# A nanobody at the helix and strand surface of HslO

A glutamine in a loop, just beyond the end of a strand, marks this site on HslO, an Hsp33 family chaperone from Lactobacillales. Beside the strand, helices present hydrophobic side chains bordered by acidic ones. The binder was a 125-residue nanobody. All structures and binding effects described here were computed, not measured, and may be mistaken.

Target sequence, possibly a single domain: ILEKMPVQFKCDCSKEKFATALIAVGIDELNAMIDEDQGAEAVCQFCNNKYHYSEEELIELRDEAIRNTKQK

Starting nanobody: QVQLVESGGGSVQAGGSLRLSCAASGKPASDYNMGWFRQAPGKEREGVAALIRSLGFNYYADSVKGRFTVSLDNAKNTVYLQMNSLKPEDTALYYCAAMPLEGLGMLRPDKYDYWGQGTQVTVSA

Structure prediction before any mutation:
């Protein structure tokens, strides 16, 4: 509906955007998160949506960070 | 240099709530990634919550997620830690810390450059 304010500002956060941010955090920090055996939770500062990353997902992100350091 | 002063600690029974404050001066707190850390007697300092402004998210230690919330009040230049459903194992000296926005240390204390002196939280059973 027009009064649902479809044009209001929306947070553009996503699980994938924060996954990219976690890769940028780096291998050492990802390893620390993995060692805690419980995964990670990122909470968006604008909308408070919660994004959970399992230990397996953190390992995948860590492996991607490793691949990024080995390219070129 | 940013200077950090924690307040709001005290004694509370298990299940209770406290809100810690970290008043920043000298520089805006929004120029930093901010973290809360704690140290219980005989234990190493551990990260509790981080406000990672440069990446747009907050991060919490698993032991406190769902119970603790970090936030920033720019008008008061103050970072808060809201602690709900407190447990005796939350008893510790709580520290506020800051690192430059290019730092990505999350909950690793060795990445933080500026530290407050701490405020004591005691949770009795």
């Amino acid at each position: 509906i027009l009064e649902k304010m479809p044009v209001q500002f929306k947070c553009d956060c996503s699980k994938e955007k924060f996954a990219t941010a976690l890769i940028a955090v780096g291998i050492d920090e990802l390893n620390a998160m993995i060692d805690e055996d419980q995964g990670a939770e990122a909470v968006c500062q604008f909308c408070n949506n919660k994004y959970h990353y399992s230990e397996e997902e953190l390992i995948e992100l860590r492996d991607e960070a490793i691949r990024n350091t080995k390219q070129k | 240099q940013v200077q950090l002063v924690e307040s709001g600690g005290g004694s509370v029974q298990a299940g209770g709530s406290l809100r810690l404050s970290c008043a920043a001066s000298g520089k805006p707190a929004s120029d930093y990634n901010m973290g809360w850390f704690r140290q219980a007697p005989g234990k190493e300092r551990e990260g509790v919550a981080a406000l990672i402004r440069s990446l747009g998210f907050n991060y919490y230690a698993d032991s406190v997620k769902g119970r603790f919330t970090v936030s920033l009040d720019n008008a008061k230049n103050t970072v808060y830690l809201q602690m709900n459903s407190l447990k005796p194992e939350d008893t510790a000296l709580y520290y506020c810390a800051a690192m430059p926005l290019e730092g990505l240390g999350m909950l690793r204390p060795d990445k933080y450059d500026y530290w407050g002196q701490g405020t004591q939280v005691t949770v009795s059973a």

Numbering runs sequentially along each chain, not by an antibody scheme. Initially, the nanobody's CDR2 loop lay along the strand, hydrogen-bonding to target Val43 and to that glutamine, Gln45, while CDR3 covered target Val25, Glu29 and Met33. Each candidate carried swaps in the nanobody and was compared with the baseline, the best design up to that point.

## 1. Phe57Met + Gly103Asn

Phe57 in CDR2 rested on target Phe18 and Ala42, its backbone bonded to Gln45; Gly103 in CDR3 had no lasting contact. The candidate was predicted to bind more tightly, and both swaps entered the baseline. Met57 kept the old contacts and added target Leu22, while Asn103 stayed unengaged. A flexible methionine may fit this hydrophobic patch better than a rigid ring, although neither swap was tested alone.

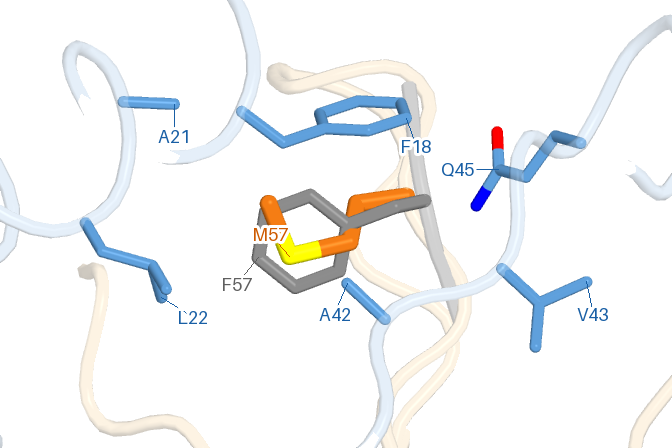
Phe57Met near target Phe18, Leu22 and Ala42, with the old side chain gray, the new one orange and target residues blue. In every panel, a dashed line is a polar contact in that particular model; the text follows the consensus of the predictions, so the two can differ.

## 2. Met106Tyr + Asp110Tyr

In CDR3, Met106 lay against target Val25 and Met33, whereas Asp110 had no regular partner. The modelled interaction became much weaker, and no reliable pose emerged. Tyrosine may have been too bulky at 106, but this pair alone could not establish that.

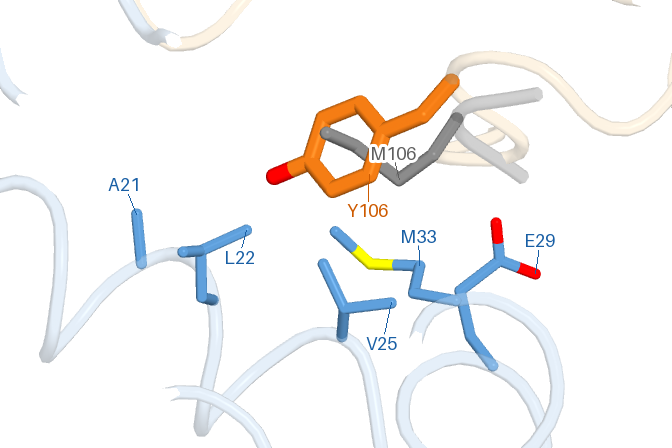
Met106Tyr beside target Val25, Glu29 and Met33.

## 3. Leu104Ile + Met106Tyr

Leu104 shared target Val25 with Met106, which also reached Met33. This candidate scored far below the baseline, and its placement was uncertain. Tyr106 was common to this loss and the previous one, strengthening the suspicion that a large ring fitted poorly against the helices.

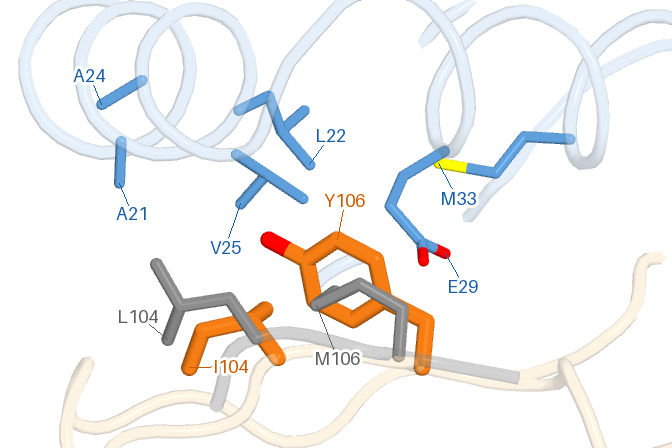
Leu104Ile and Met106Tyr near target Leu22, Val25 and Met33.

## 4. Leu51Phe + Ile52Glu

Both CDR2 residues met target Gln45, Leu51 by packing and Ile52 through a backbone hydrogen bond. The result was a far poorer predicted binder, without a trustworthy pose. Extra bulk or a new charge could have unsettled the loop; their effects could not be separated.

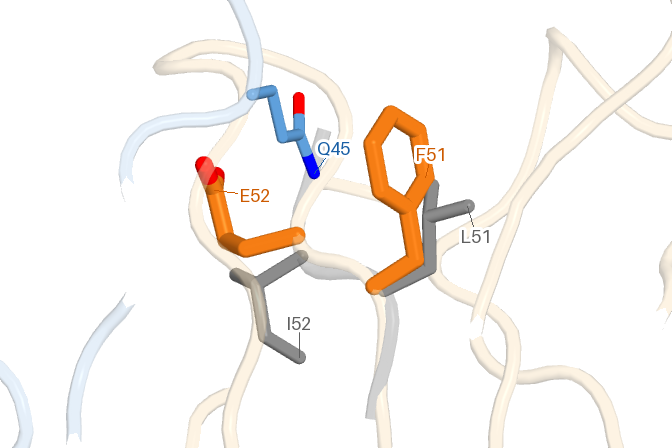
Leu51Phe and Ile52Glu at target Gln45, with the variant laid onto the earlier design's pose.

## 5. Tyr59Asp + Arg108Glu

Tyr59 in CDR2 covered target Met33, Ala40 and Glu41, and Arg108 in CDR3 formed salt bridges with target Asp28 and Glu29. Predicted binding weakened sharply, leaving no dependable arrangement to inspect. Both swaps brought negative charge to an acidic surface, so repulsion was a plausible cause, along with loss of the ring's packing.

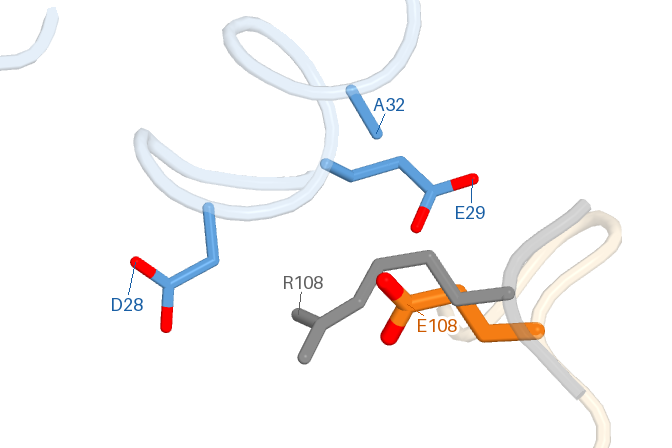
Arg108Glu near target Asp28, Glu29 and Ala32.

## 6. Leu104Ile + Asp110Tyr

Leu104 touched target Val25, while Asp110 made no persistent contact. The modelled interaction grew stronger, and this candidate became the baseline.

Ile104 stayed on Val25, and Tyr110 found no steady partner. Elsewhere, the nanobody's Tyr59 gained a hydrogen bond to target Asp37, Arg108 a salt bridge to target Glu36, and Lys65 a contact with target His52, while Met106 left Val25. Removing an aspartate may have suited the acidic target, or isoleucine may have reseated CDR3. Since both swaps were tolerated here, Tyr106 probably caused the losses in candidates 2 and 3.

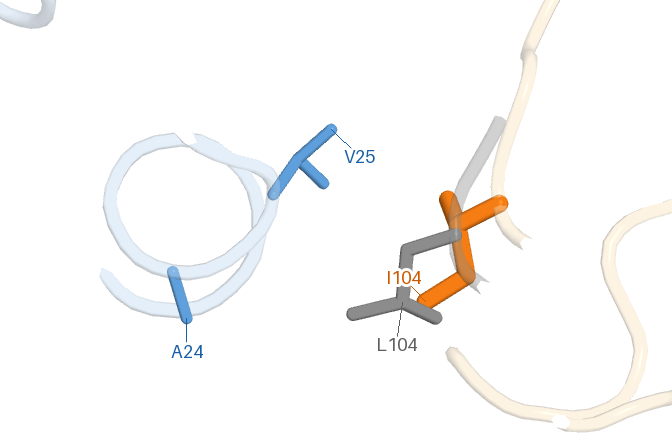
Leu104Ile beside target Ala24 and Val25.

## 7. Tyr59Trp + Arg108Glu

Tyr59 now lay on target Met33 and Ala40 and bonded to Asp37. Arg108 paired with target Glu29, Glu36 and Asp37, packed along their helix and bonded to the Ala32 backbone. The candidate was predicted to bind more weakly.

Trp59 spread further, reaching target Leu22, Ala42 and Tyr53, but lost the Asp37 bond. Glu108 sat against target Asp28 and Glu29, and the nanobody's Glu46 came near target Glu36. Broader packing apparently could not offset lost polar bonds and neighboring like charges.

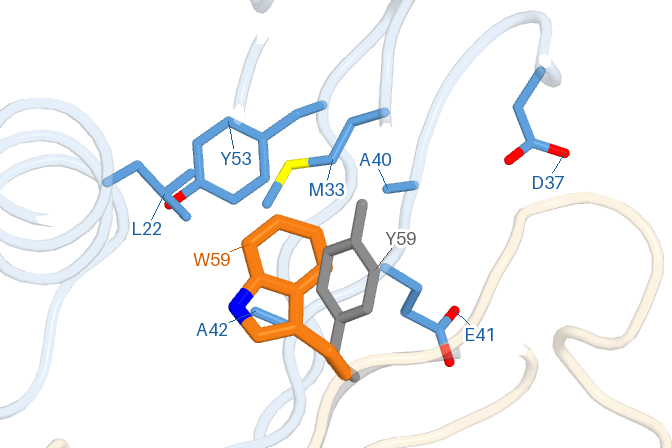
Tyr59Trp among target Leu22, Met33, Asp37, Ala40 and Tyr53.

## 8. Met57Glu + Asn58His

Met57 occupied the target's Phe18 and Leu22 patch. Asn58 paired backbone to backbone with target Val43, and both residues hydrogen-bonded to Gln45. The candidate fell far below the baseline, with no convincing pose. Burying a carboxylate among hydrophobic groups would be costly, though histidine may also have contributed.

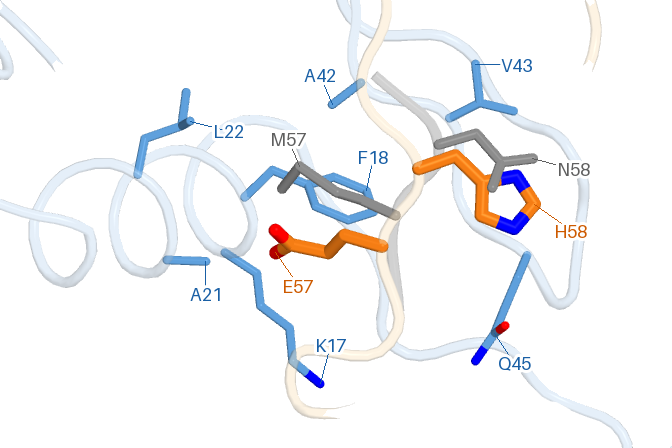
Met57Glu and Asn58His near target Phe18, Leu22, Val43 and Gln45.

## 9. Gly56Ile + Tyr59Leu

Gly56 shared a backbone hydrogen bond with target Gln45, while Tyr59 engaged target Met33, Asp37 and Ala40. Modelled binding was much weaker. Ile56 preserved the bond and added packing on target Gln45 and Phe46, but Leu59 touched only Ala42. Giving up the tyrosine's contacts probably mattered, and a branched residue may have strained the loop where glycine had been.

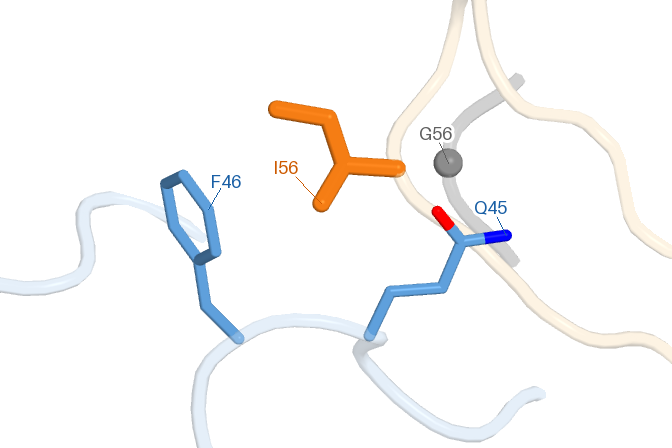
Gly56Ile beside target Gln45 and Phe46.

## 10. Asn58Leu + Leu107Asn

Asn58 bonded to target Val43 and Gln45; Leu107 in CDR3 merely grazed target Glu29 and Asp37. This was a much poorer predicted binder. Leu58 retained the Val43 pairing but could only pack against Gln45, and the backbone bonds from nanobody positions 52 and 57 to Gln45 vanished. Asn107 remained marginal. The asparagine amide at 58 may have held the glutamine in place for its other partners.

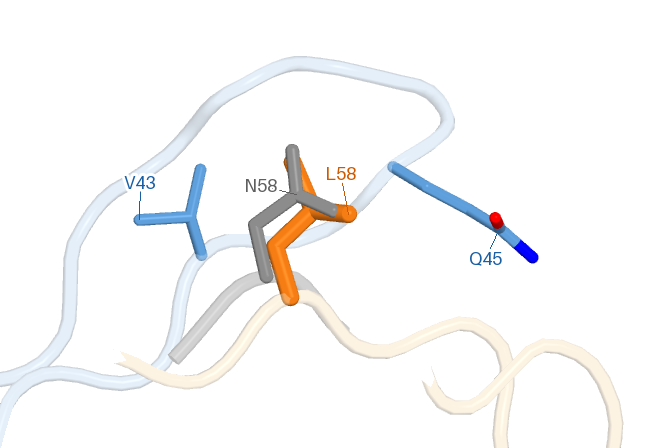
Asn58Leu against target Val43 and Gln45.

## 11. Ile52Met + Tyr59Met

Ile52 bonded through its backbone to target Gln45, and Tyr59 spanned target Met33, Asp37 and Ala40. The candidate scored below the baseline. Met52 kept the bond, whereas Met59, like leucine before it, reached only target Ala42. Hydrophobicity alone seemed unable to replace a ring carrying a hydroxyl.

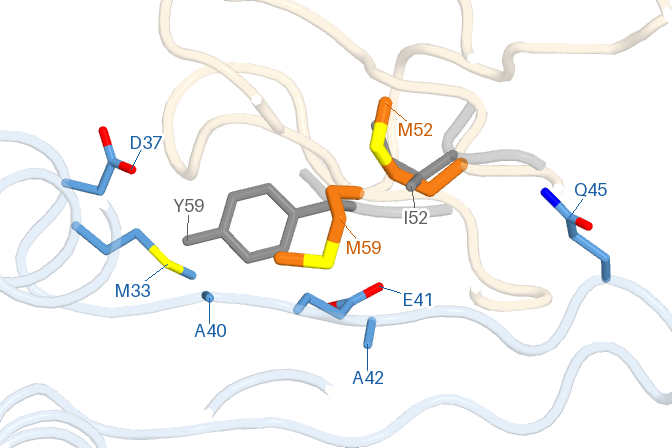
Ile52Met and Tyr59Met with target Met33, Asp37, Ala42 and Gln45.

## 12. Tyr59Gly + Ile104Val

Tyr59 linked the target's helix and strand at Met33, Asp37 and Ala40, while Ile104 rested on target Val25. The predicted interaction weakened greatly. Val104 still met Val25, but Gly59 only brushed target Glu41. The space vacated by the ring was the likelier explanation.

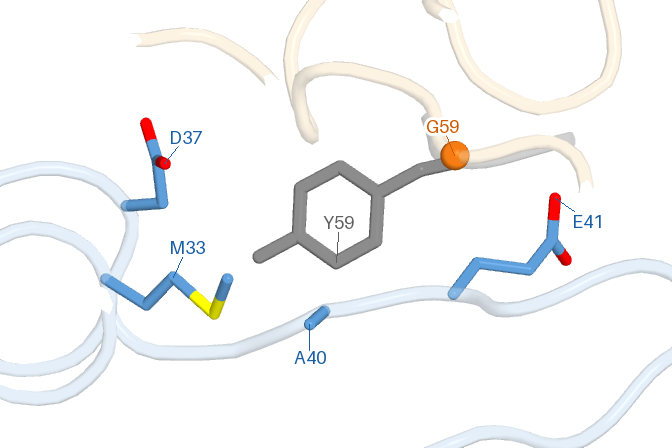
Tyr59Gly near target Met33, Asp37, Ala40 and Glu41.

## 13. Asn58His + Leu107Ile

Asn58 hydrogen-bonded to target Val43 and Gln45, and Leu107 skimmed target Glu29 and Asp37. The pair was predicted to bind more weakly. Ile107 stayed peripheral. His58 kept the Val43 pairing but lost its Gln45 bond, and the backbone bonds from nanobody residues 52 and 57 disappeared again. This echo of Leu58 suggested a need for asparagine's particular geometry, since a polar ring did not substitute.

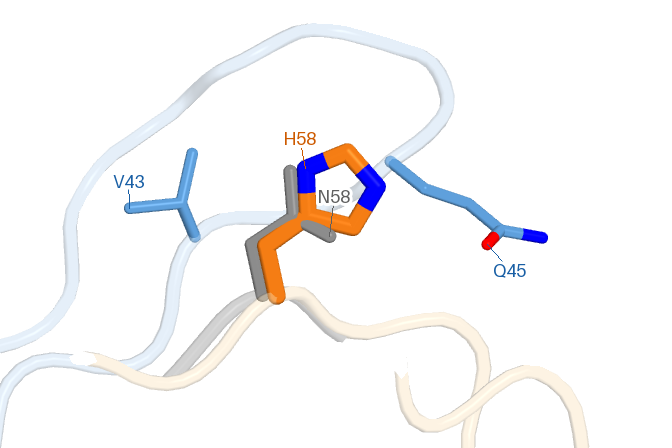
Asn58His beside target Val43 and Gln45.

## 14. Arg53Asn + Met57Val

Arg53 in CDR2 made only glancing contact with target Gln45; Met57 packed against target Phe18 and Leu22. The candidate scored well below the baseline, a large loss. Asn53 was equally marginal. Val57 touched target Phe18, Ala42 and Val43 but missed Leu22, and nanobody residues 51 and 52 lost their hold on Gln45. Valine may have been too short, though an indirect role for Arg53 remained possible.

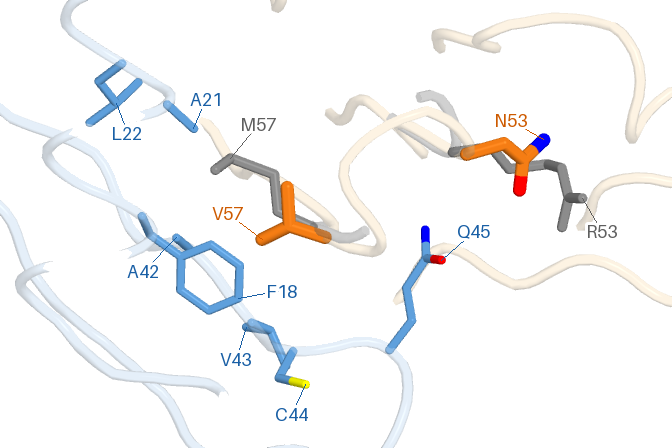
Arg53Asn and Met57Val near target Phe18, Leu22, Val43 and Gln45.

## 15. Ile52Leu + Arg108Asn

Ile52 supplied a backbone bond to target Gln45, and Arg108 bridged target Glu29, Glu36 and Asp37. The modelled interaction became far weaker. Leu52 scarcely reached Gln45, while Asn108 packed and hydrogen-bonded only with Glu29. A short, neutral amide could not span the acidic cluster, which probably accounted for part of the loss.

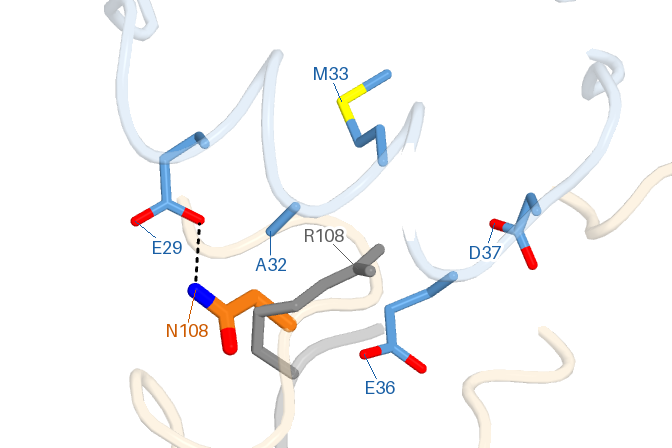
Arg108Asn facing target Glu29, Glu36 and Asp37.

## 16. Leu55Arg + Ile104Leu

Leu55 in CDR2 lay on target Ala21, and Ile104 on target Val25. The candidate was a poorer predicted binder. Arg55 kept its contact, and Leu104 added target Ala24. However, the nanobody's Tyr59 and Arg108 both released target Asp37, and Met57 left target Leu22. Tyr59 had first gained that bond when Ile104 arrived, hinting that isoleucine helped set the pose, but Arg55 could also have shifted it.

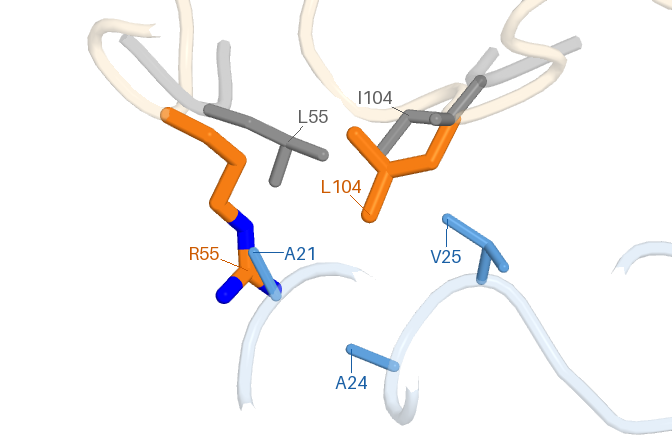
Leu55Arg and Ile104Leu near target Ala21, Ala24 and Val25.

## 17. Ile104Gln + Met106His

Ile104 sat against target Val25, and Met106 against target Glu29. Predicted binding dropped steeply. Gln104 still touched Val25, but His106 only grazed target Leu22, Val25 and Glu29, and the nanobody's Tyr59 lost its Asp37 bond. Polar groups probably suited this largely hydrophobic stretch poorly, and a ring at 106 was again part of a loss.

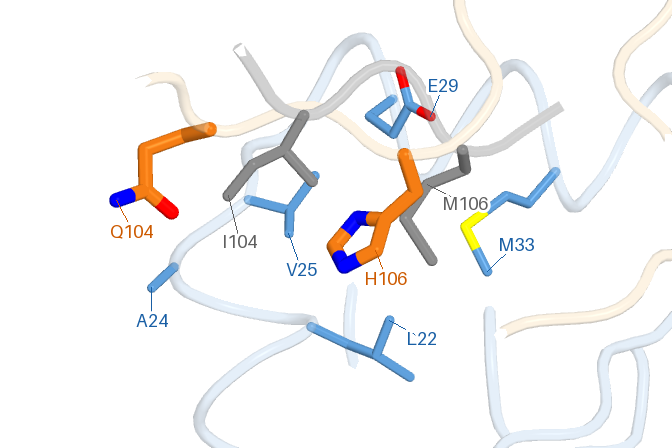
Ile104Gln and Met106His near target Leu22, Val25 and Glu29.

## 18. Ile52Leu + Tyr59Trp

Ile52 bonded to target Gln45, while Tyr59 covered target Met33 and Ala40 and bonded to Asp37. The modelled interaction got weaker. Leu52 again lost its backbone bond. Trp59 made the same broad contacts as before, including target Leu22, which the nanobody's Met57 relinquished. Even with Arg108 retained, more packing did not appear to repay the missing hydrogen bonds.

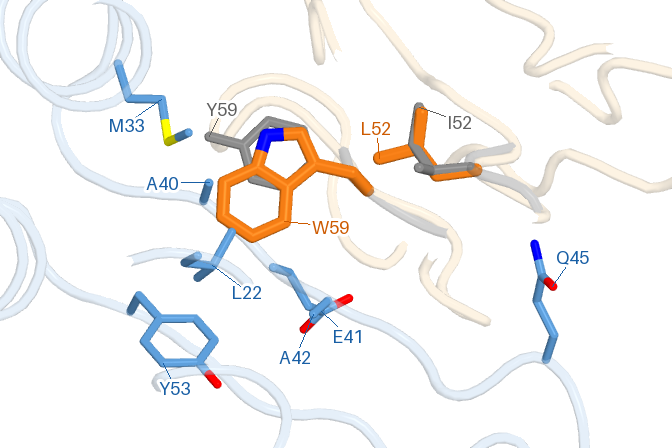
Ile52Leu and Tyr59Trp with target Leu22, Met33, Ala40 and Gln45.

## The resulting design

Candidate 6 was the best overall, carrying Phe57Met + Gly103Asn + Leu104Ile + Asp110Tyr. It was predicted to bind far more tightly than the starting nanobody, with moderate confidence in the modelled interface.

Final sequence: QVQLVESGGGSVQAGGSLRLSCAASGKPASDYNMGWFRQAPGKEREGVAALIRSLGMNYYADSVKGRFTVSLDNAKNTVYLQMNSLKPEDTALYYCAAMPLENIGMLRPYKYDYWGQGTQVTVSA

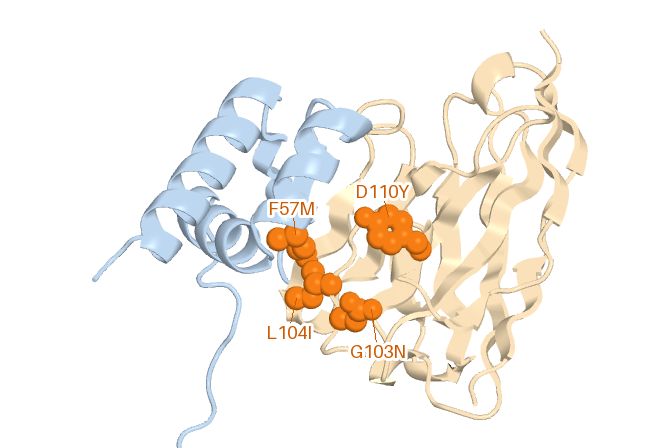
The final complex, with the target pale blue, the nanobody pale orange and side chains differing from the start as orange spheres.

## What the target asked of a binder

The predictions favored a CDR2 loop hydrogen-bonded to target Val43 and Gln45, with the strand pairing extended by framework Tyr60 to target Glu41. They favored keeping the nanobody's Leu51, Ile52 and Gly56 around the glutamine, and especially the small amide of Asn58.

Among the other side chains, the preferred set was a long, flexible Met57 for target Phe18 and Leu22, a branched Ile104 for Val25, and an unbranched Met106 beside Glu29. Tyr59 offered a ring to target Met33 and Ala40 and a hydroxyl to Asp37, while the long, positive Arg108 matched target Glu29, Glu36 and Asp37. Asn103 and Tyr110 made no steady contact, so their contributions remained uncertain.

Because swaps came in pairs, these assignments were inferences. The predictions argued against acidic residues at nanobody positions 57, 59 and 108, rings at 106, shorter side chains at 57 or 59, and extra packing bought at the cost of hydrogen bonds to target Gln45 or Asp37.